Designing a nanobody against Saganbacteria thioredoxin

The surface this nanobody covers on Saganbacteria thioredoxin surrounds a tryptophan beside the active-site cysteines. It takes in a hydrophobic loop with an exposed backbone edge and a helix bearing charged side chains. Every structure and binding outcome here is computed, and none has been tested by experiment.

Target sequence: MHNYQSTKGISDLSVALKSGRPVVVKLGADWCPPCRQMKPILTELKQELDGKAVILDLDIEKNRDLAKQFKVTLIPTTIFYDKSGKVKSVKVGFLSKQQIKRELGL

Starting nanobody: QVQLQESGGGLVQAGGSLRLSCAGSGRIISLHVAAWFRQAPGKEREFVSSIYQEFPIYVYRDSVKGRFTIARDNAANAVYLQMNSLKPEDTAVYYCAANEQRGALKYWGQGTQVTVSS

Predicted complex (target, then binder):
């Protein structure tokens, strides 16, 4: 018997990168207006892409190591990992749902 | 106590550039956040750009990203907004705002008018 493997419950990047699915990480902050505009988009994508991709909305102040790794100076910044856990692309600034899906090849 | 004063506004043709300045007064050793907002007639005040000292981190309204640059000069106790490739839609009163602590913006300037003619 094969069970559907949900991805919407994954919240840890290291777990996400081992999921075998593409991973989308948005670095932002609650005090960042365009970051707040992306929140409902990411919530919808978590539902739409359940089992197909992992979507993480991470606070930059709580994820300083990741911010340093990618030398982030502007938020929101969105990092796209392929299903093997390798960085595919990094996009700076607000992204619409359509732009995120396009980057995922959807 | 911080008092903020904007300058550098004016009339410019579309495609042109302006540099807004926001000078603080009083004893400011460091501001945690500084921001620019704008308000066109009959519209609500909208966020344009901000800079957060830690990191530092920059934020831009999407419609100005790549055209506007926020910068800070700690020695002059000043914040700047370099506005390039101006469009008529950028016409507004521009306000500087700041706080020495993280949180709601505490100090506001009086505003400077930017008018972009087509």

Numbering runs sequentially along each chain and follows no antibody scheme. At the start, the binder's CDR2 loop makes most of the contacts, lying against target W31, running along target T73 to I75 and reaching target E61 and R64. Framework residues and R102 of CDR3 add to the footprint. Each round is compared with the reference, the best design so far.

1. For binding to the target, is H to R at position 32, in CDR1, an upgrade or a downgrade? Prediction: an upgrade. Neither side chain holds a steady contact with the target, so the contacts do not explain the gain. R32 is carried into the new reference.

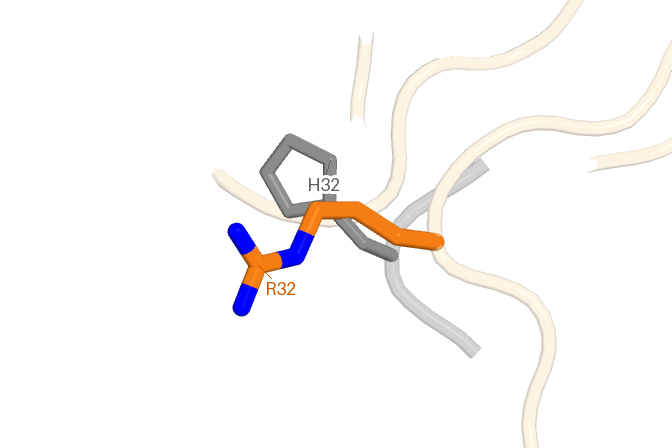
H to R at position 32, with the old side chain gray and the new one orange; target residues, blue in close-ups, are too distant to appear here. Throughout, dashed lines are the polar contacts of just the one model drawn; some don't hold up in repeat predictions, and the text doesn't count them.

2. Does the variant with V to A at position 33, in CDR1, outperform the reference at binding? Prediction: no, it underperforms. Alanine rests against target W31, where valine has no lasting contact, and binder R32 gains a salt bridge to target E61. However, binder F55 leaves target E61, while binder R102 leaves target W31 and nears the like charge of target K62. These costs may outweigh the gains, and the mutation is dropped.

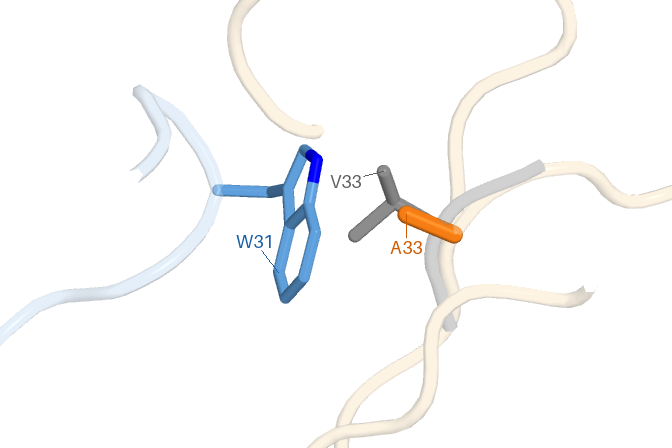
V to A at position 33 beside target W31, with the old binder laid onto the new pose.

3. What is the expected binding outcome of four CDR2 mutations, E to R at position 54, F to Y at 55, P to L at 56 and I to D at 57? Prediction: probably greatly diminished binding. The pose changes. Position 54 loses its salt bridge to target R64, and position 55 its packing against target E61 and R64. Binder I57 nestles among target W31, I60, T73 and I75, whereas aspartate only grazes target P33. A charge likely suits that greasy site poorly, though no single mutation can be blamed. The reference stays.

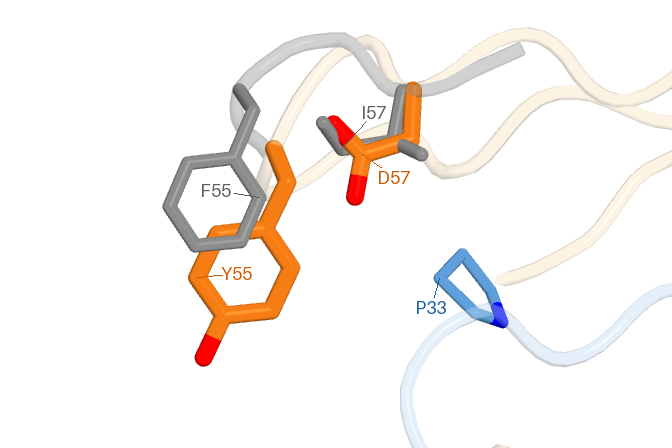
I to D at position 57 and F to Y at 55 with target P33, the old binder laid onto the new pose.

4. Is it an upgrade or a downgrade to change Y to I at position 52, I to V at 57, Y to D at 58 and V to H at 59? Prediction: a large downgrade. No reliable pose emerges. In the reference, these CDR2 residues together cover target W31, C32, P34 and T73 to I75. Smaller or more polar side chains plausibly match this largely hydrophobic surface less well. None is kept.

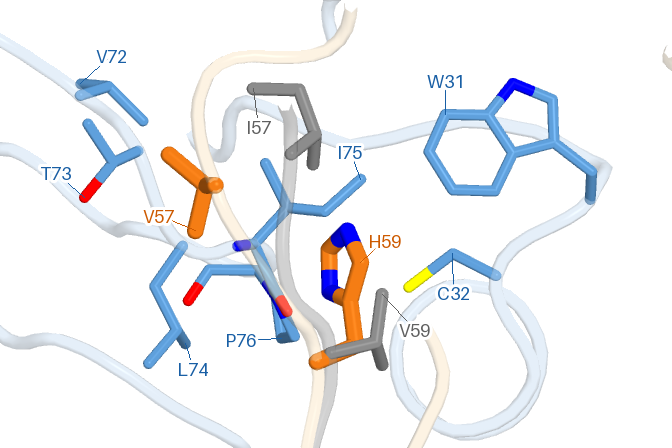
V to H at position 59 and I to V at 57, laid onto the earlier pose near target W31, C32 and V72 to P76.

5. Does a variant with Y to L at position 52, I to N at 57, Y to E at 58 and G to N at 103 outperform the reference? Prediction: no, it underperforms badly. The binder cannot be placed with confidence. Polar groups replace I57 and Y58, which lie against target I75 and L74 respectively. That may be the cost, but the mutations at 52 and in CDR3 could contribute. The reference stands.

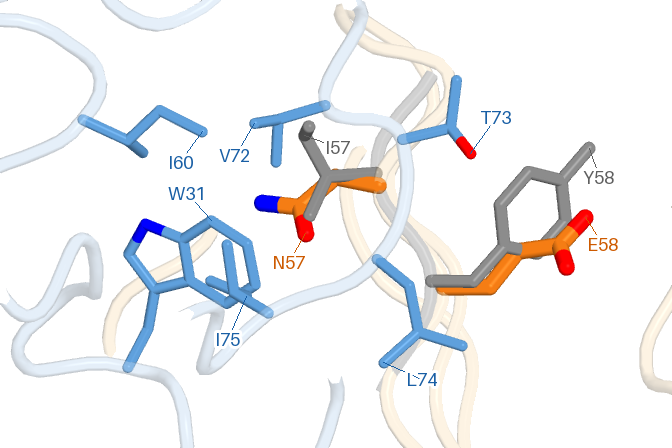
I to N at position 57 and Y to E at 58, laid onto the earlier pose near target W31, I60 and V72 to I75.

6. What is the expected binding outcome of P to I at position 56, in CDR2? Prediction: probably much weaker binding. Proline only brushes target T73, yet the variant has no dependable pose. Proline restricts the backbone, so it may hold the loop in the shape its neighbours need. P56 stays.

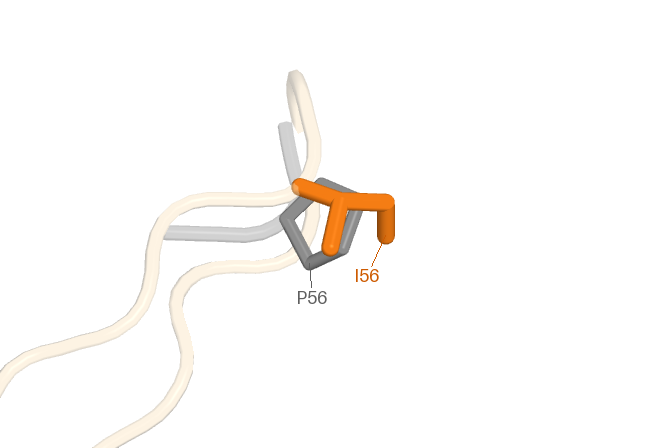
P to I at position 56, with no target residue near enough to draw.

7. Is Y to H at position 58 an upgrade or a downgrade? Prediction: a large downgrade. Binder Y58 forms backbone hydrogen bonds with target T73 and I75 and leans on target T73 and L74. With histidine, the pose becomes uncertain. Histidine offers the same backbone groups, so the loss presumably comes from its smaller, more polar ring. Y58 stays.

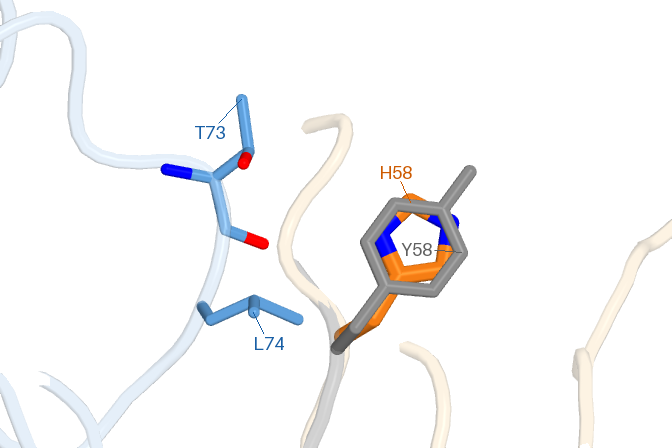
Y to H at position 58 beside target T73 and L74.

8. Does the variant with I to G at position 57 outperform the reference? Prediction: no, it falls far short. Glycine removes the side chain that fills the space among target W31, I60, T73 and I75, and no convincing pose remains. Lost hydrophobic packing and a looser loop are both plausible causes. I57 stays.

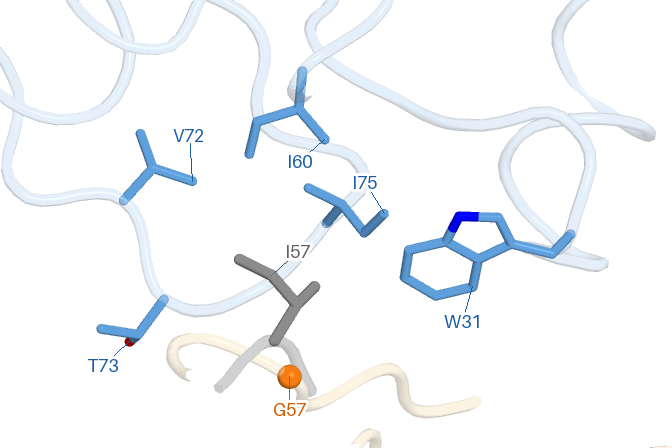
I to G at position 57, laid onto the earlier pose among target W31, I60, V72, T73 and I75.

9. What is the expected binding outcome of L to Y at position 105, in CDR3? Prediction: probably greatly improved binding. Leucine has no stable contact, but tyrosine packs against target W31 and hydrogen bonds to its backbone, a double role that suits a ring bearing a hydroxyl. Binder V33 and S50 also close in on that tryptophan, and binder R32 pairs with target E61. These gains seem to outweigh some lost packing by binder F55, Y58 and R102. Y105 joins the reference.

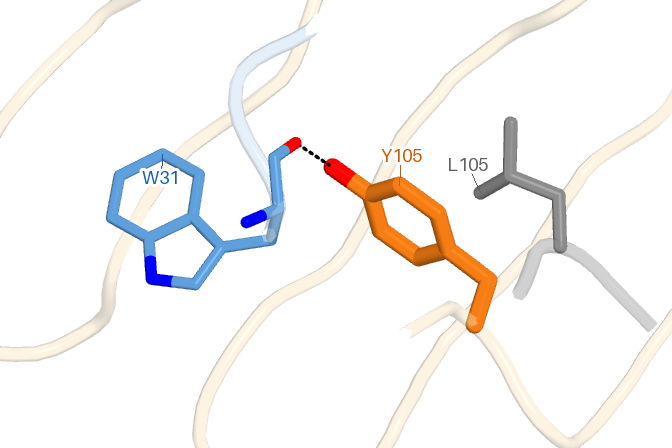
L to Y at position 105 beside target W31.

10. Is Y to N at position 52, in CDR2, an upgrade or a downgrade? Prediction: neither; a sideways move. Like tyrosine, asparagine touches target W31 and hydrogen bonds to target E61, so the ring appears dispensable. Binder R102 loses its salt bridges, while binder Y58 and E100 gain packing. The reference keeps Y52.

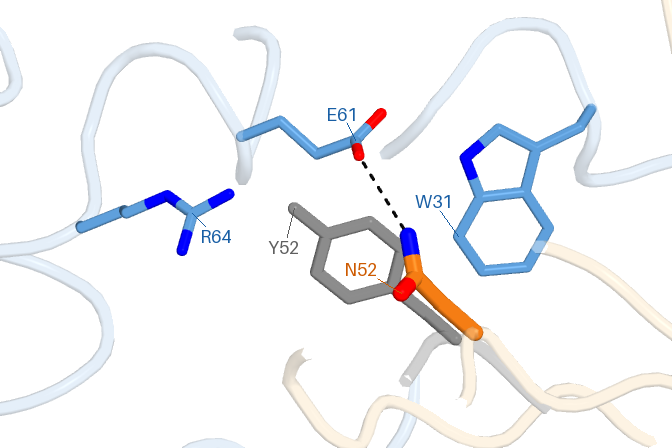
Y to N at position 52 with target W31, E61 and R64.

11. Does the variant with R to Q at position 102, in CDR3, outperform the reference? Prediction: no, they perform alike. Glutamine gives up salt bridges to target D59 and E61 but also escapes the like charge of target K62. The effects may cancel, or the bridges may be worth little. R102 stays.

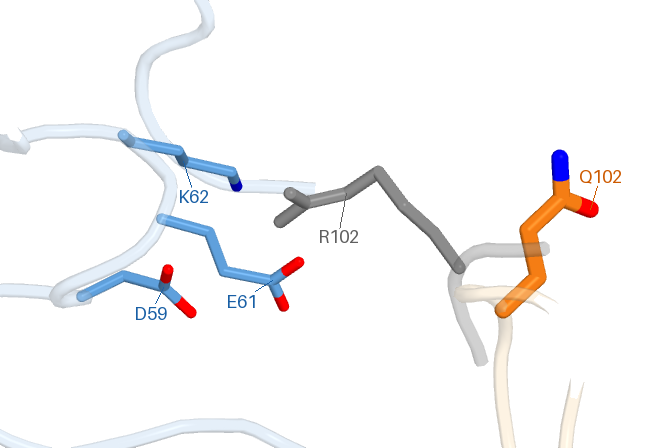
R to Q at position 102 with target D59, E61 and K62.

12. What is the expected binding outcome of V to A at position 33, I to V at 51, Y to N at 52 and A to N at 104, spanning all three CDRs? Prediction: probably improved binding. Binder A33 and N52 preserve their predecessors' contact with target W31, V51 just reaches it, and N104 makes no steady contact. Binder N99 now meets target W31 and binder Y58 regains packing on target T73, while binder E54 and R102 lose salt bridges. Alone, A33 hurts an earlier reference and N52 is neutral, so context seems to matter and no one mutation earns the credit. All four enter the reference.

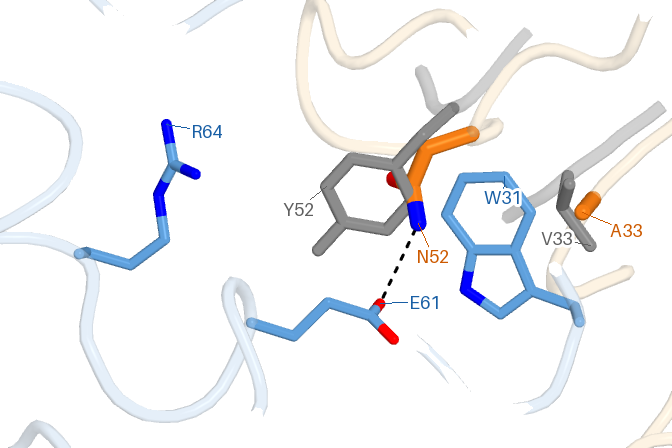
Y to N at position 52 and V to A at 33 with target W31, E61 and R64.

13. Is R to S at position 32 an upgrade or a downgrade? Prediction: a large downgrade. By now binder R32 forms salt bridges with target D30 and E61 and lies against target W31. Serine, probably too short, does none of this, and binder N99 and Y105 also lose their packing on the tryptophan. R32 stays.

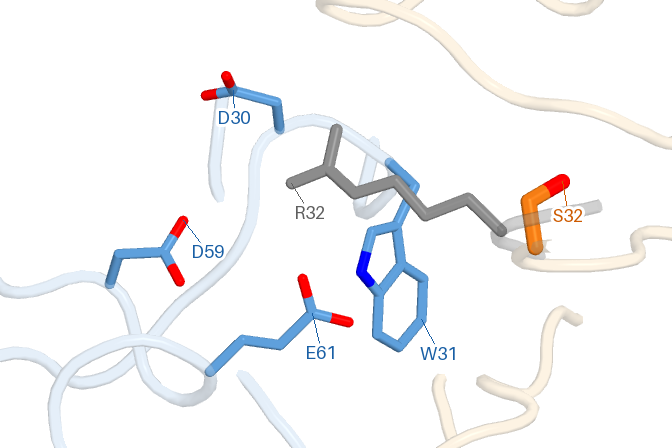
R to S at position 32 with target D30, W31, D59 and E61.

14. Does the variant with V to Y at position 51, in CDR2, outperform the reference? Prediction: no, it underperforms by a wide margin. Valine skims target W31, and tyrosine makes no lasting contact. Binder R32 loses both salt bridges, and binder A33 parts from the tryptophan. The bulky ring may act indirectly by displacing CDR1. V51 stays.

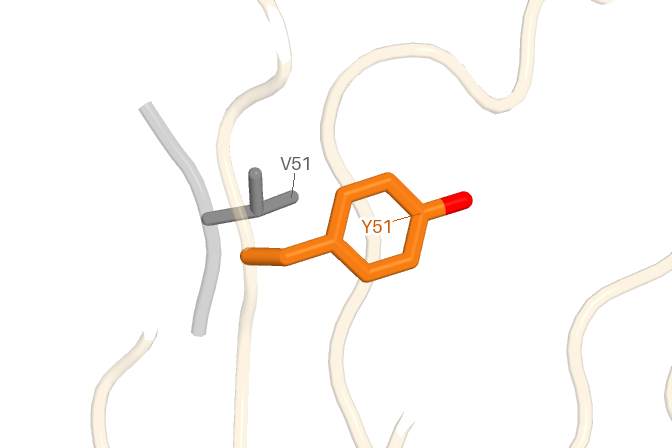
V to Y at position 51, with no target residue near enough to draw.

15. What is the expected binding outcome of R to Q at position 32? Prediction: probably unchanged binding. Glutamine forfeits the salt bridges but still packs against target W31 and hydrogen bonds to target E61. Set beside serine, this suggests that reach and hydrogen bonding matter more than charge. The reference retains arginine.

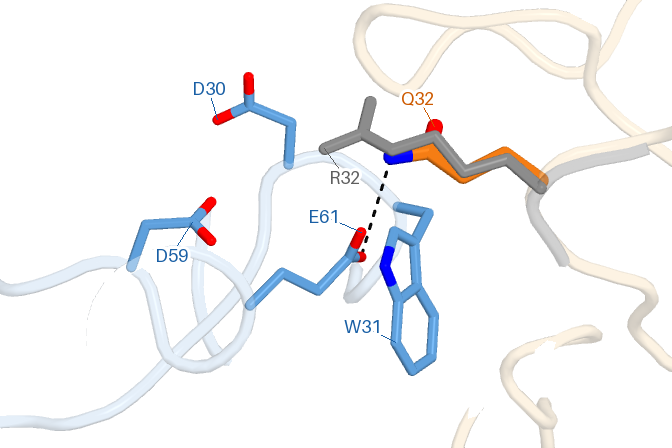
R to Q at position 32 with target D30, W31, D59 and E61.

16. Is R to F at position 102 an upgrade or a downgrade? Prediction: a large downgrade. Both side chains make only glancing contact, but with phenylalanine binder Y105 loses its packing and its hydrogen bond to target W31. Since glutamine is tolerated here in round 11, the likelier cause is a hydrophobic ring rearranging CDR3 rather than the missing charge. R102 stays.

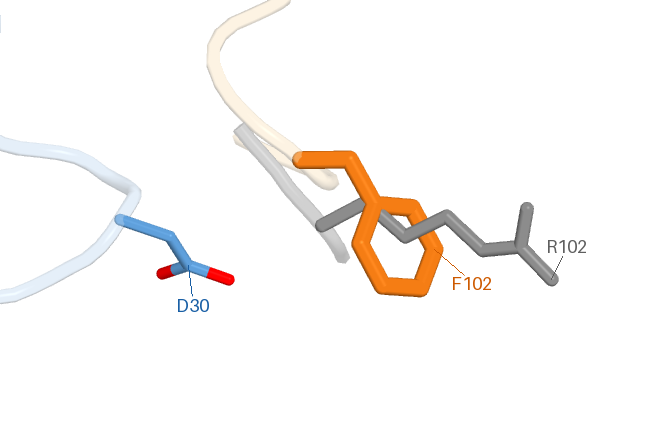
R to F at position 102 beside target D30.

17. Does a variant with N to R at position 52, Y to I at 58, R to K at 102 and Y to R at 105 outperform the reference? Prediction: no, it does far worse. Binder R52 forms a salt bridge with target E61, and binder I58 keeps the backbone hydrogen bonds. Yet the pose shifts, positions 33 and 105 release target W31, and binder R32 loses its salt bridges. Removing Y105 is a reasonable suspect, though it is not isolated here. None is kept.

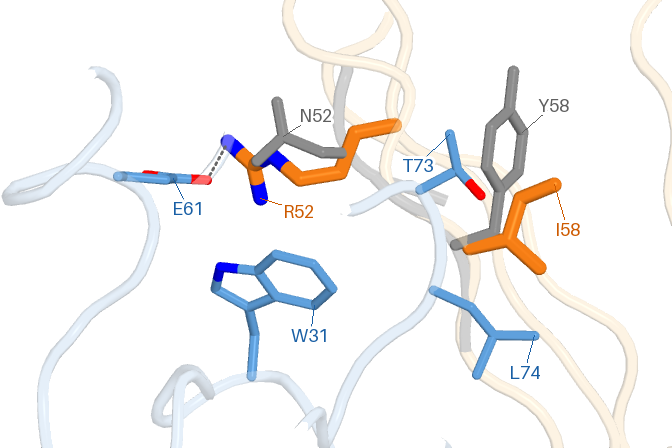
Y to I at position 58 and N to R at 52 with target W31, E61, T73 and L74.

18. What is the expected binding outcome of A to G at position 33, Y to T at 58, E to R at 100 and G to F at 103? Prediction: probably sharply diminished binding. Binder R100 and F103 gain packing on target W31, and binder T58 retains the backbone pairing. However, binder G33 and S50 lose the tryptophan, binder R32 its bridge to target D30, and binder N52 its bond to target E61. The new contacts apparently fail to repay these losses, and the reference stands.

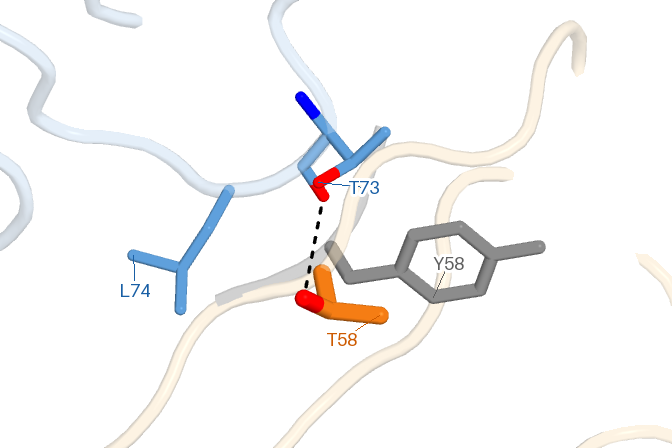
Y to T at position 58 beside target T73 and L74.

The best design is the one from round 12, predicted to bind far better than the start and with a confidently modelled interface. It carries R32, A33, V51, N52, N104 and Y105.

Final nanobody: QVQLQESGGGLVQAGGSLRLSCAGSGRIISLRAAAWFRQAPGKEREFVSSVNQEFPIYVYRDSVKGRFTIARDNAANAVYLQMNSLKPEDTAVYYCAANEQRGNYKYWGQGTQVTVSS

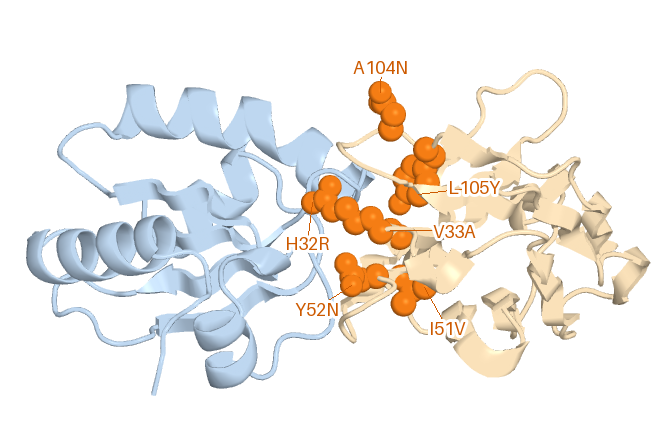
The whole final complex, with the target pale blue, the binder pale orange and the side chains that differ from the start as orange spheres.

What does this target want from a binder? The predictions favor surrounding target W31 with all three CDRs, including a tyrosine at binder position 105 that both packs against it and bonds to its backbone. Toward the acidic target D30 and E61, they favor a long hydrogen-bond donor at position 32, either arginine or glutamine. At position 52, tyrosine or asparagine can reach target E61.

Along target T73 to I75, the predictions favor keeping binder P56, I57, Y58 and V59: a proline that probably sets the loop's shape, then hydrophobic side chains flanking a tyrosine whose backbone pairs with the target's. Binder F47, F55 and Y60 complete the modelled footprint. The predictions disfavor small or polar replacements in that CDR2 stretch, a short side chain at 32, and bulky rings at 51 or 102, where a residue with little contact of its own can apparently dislodge those that carry the interface.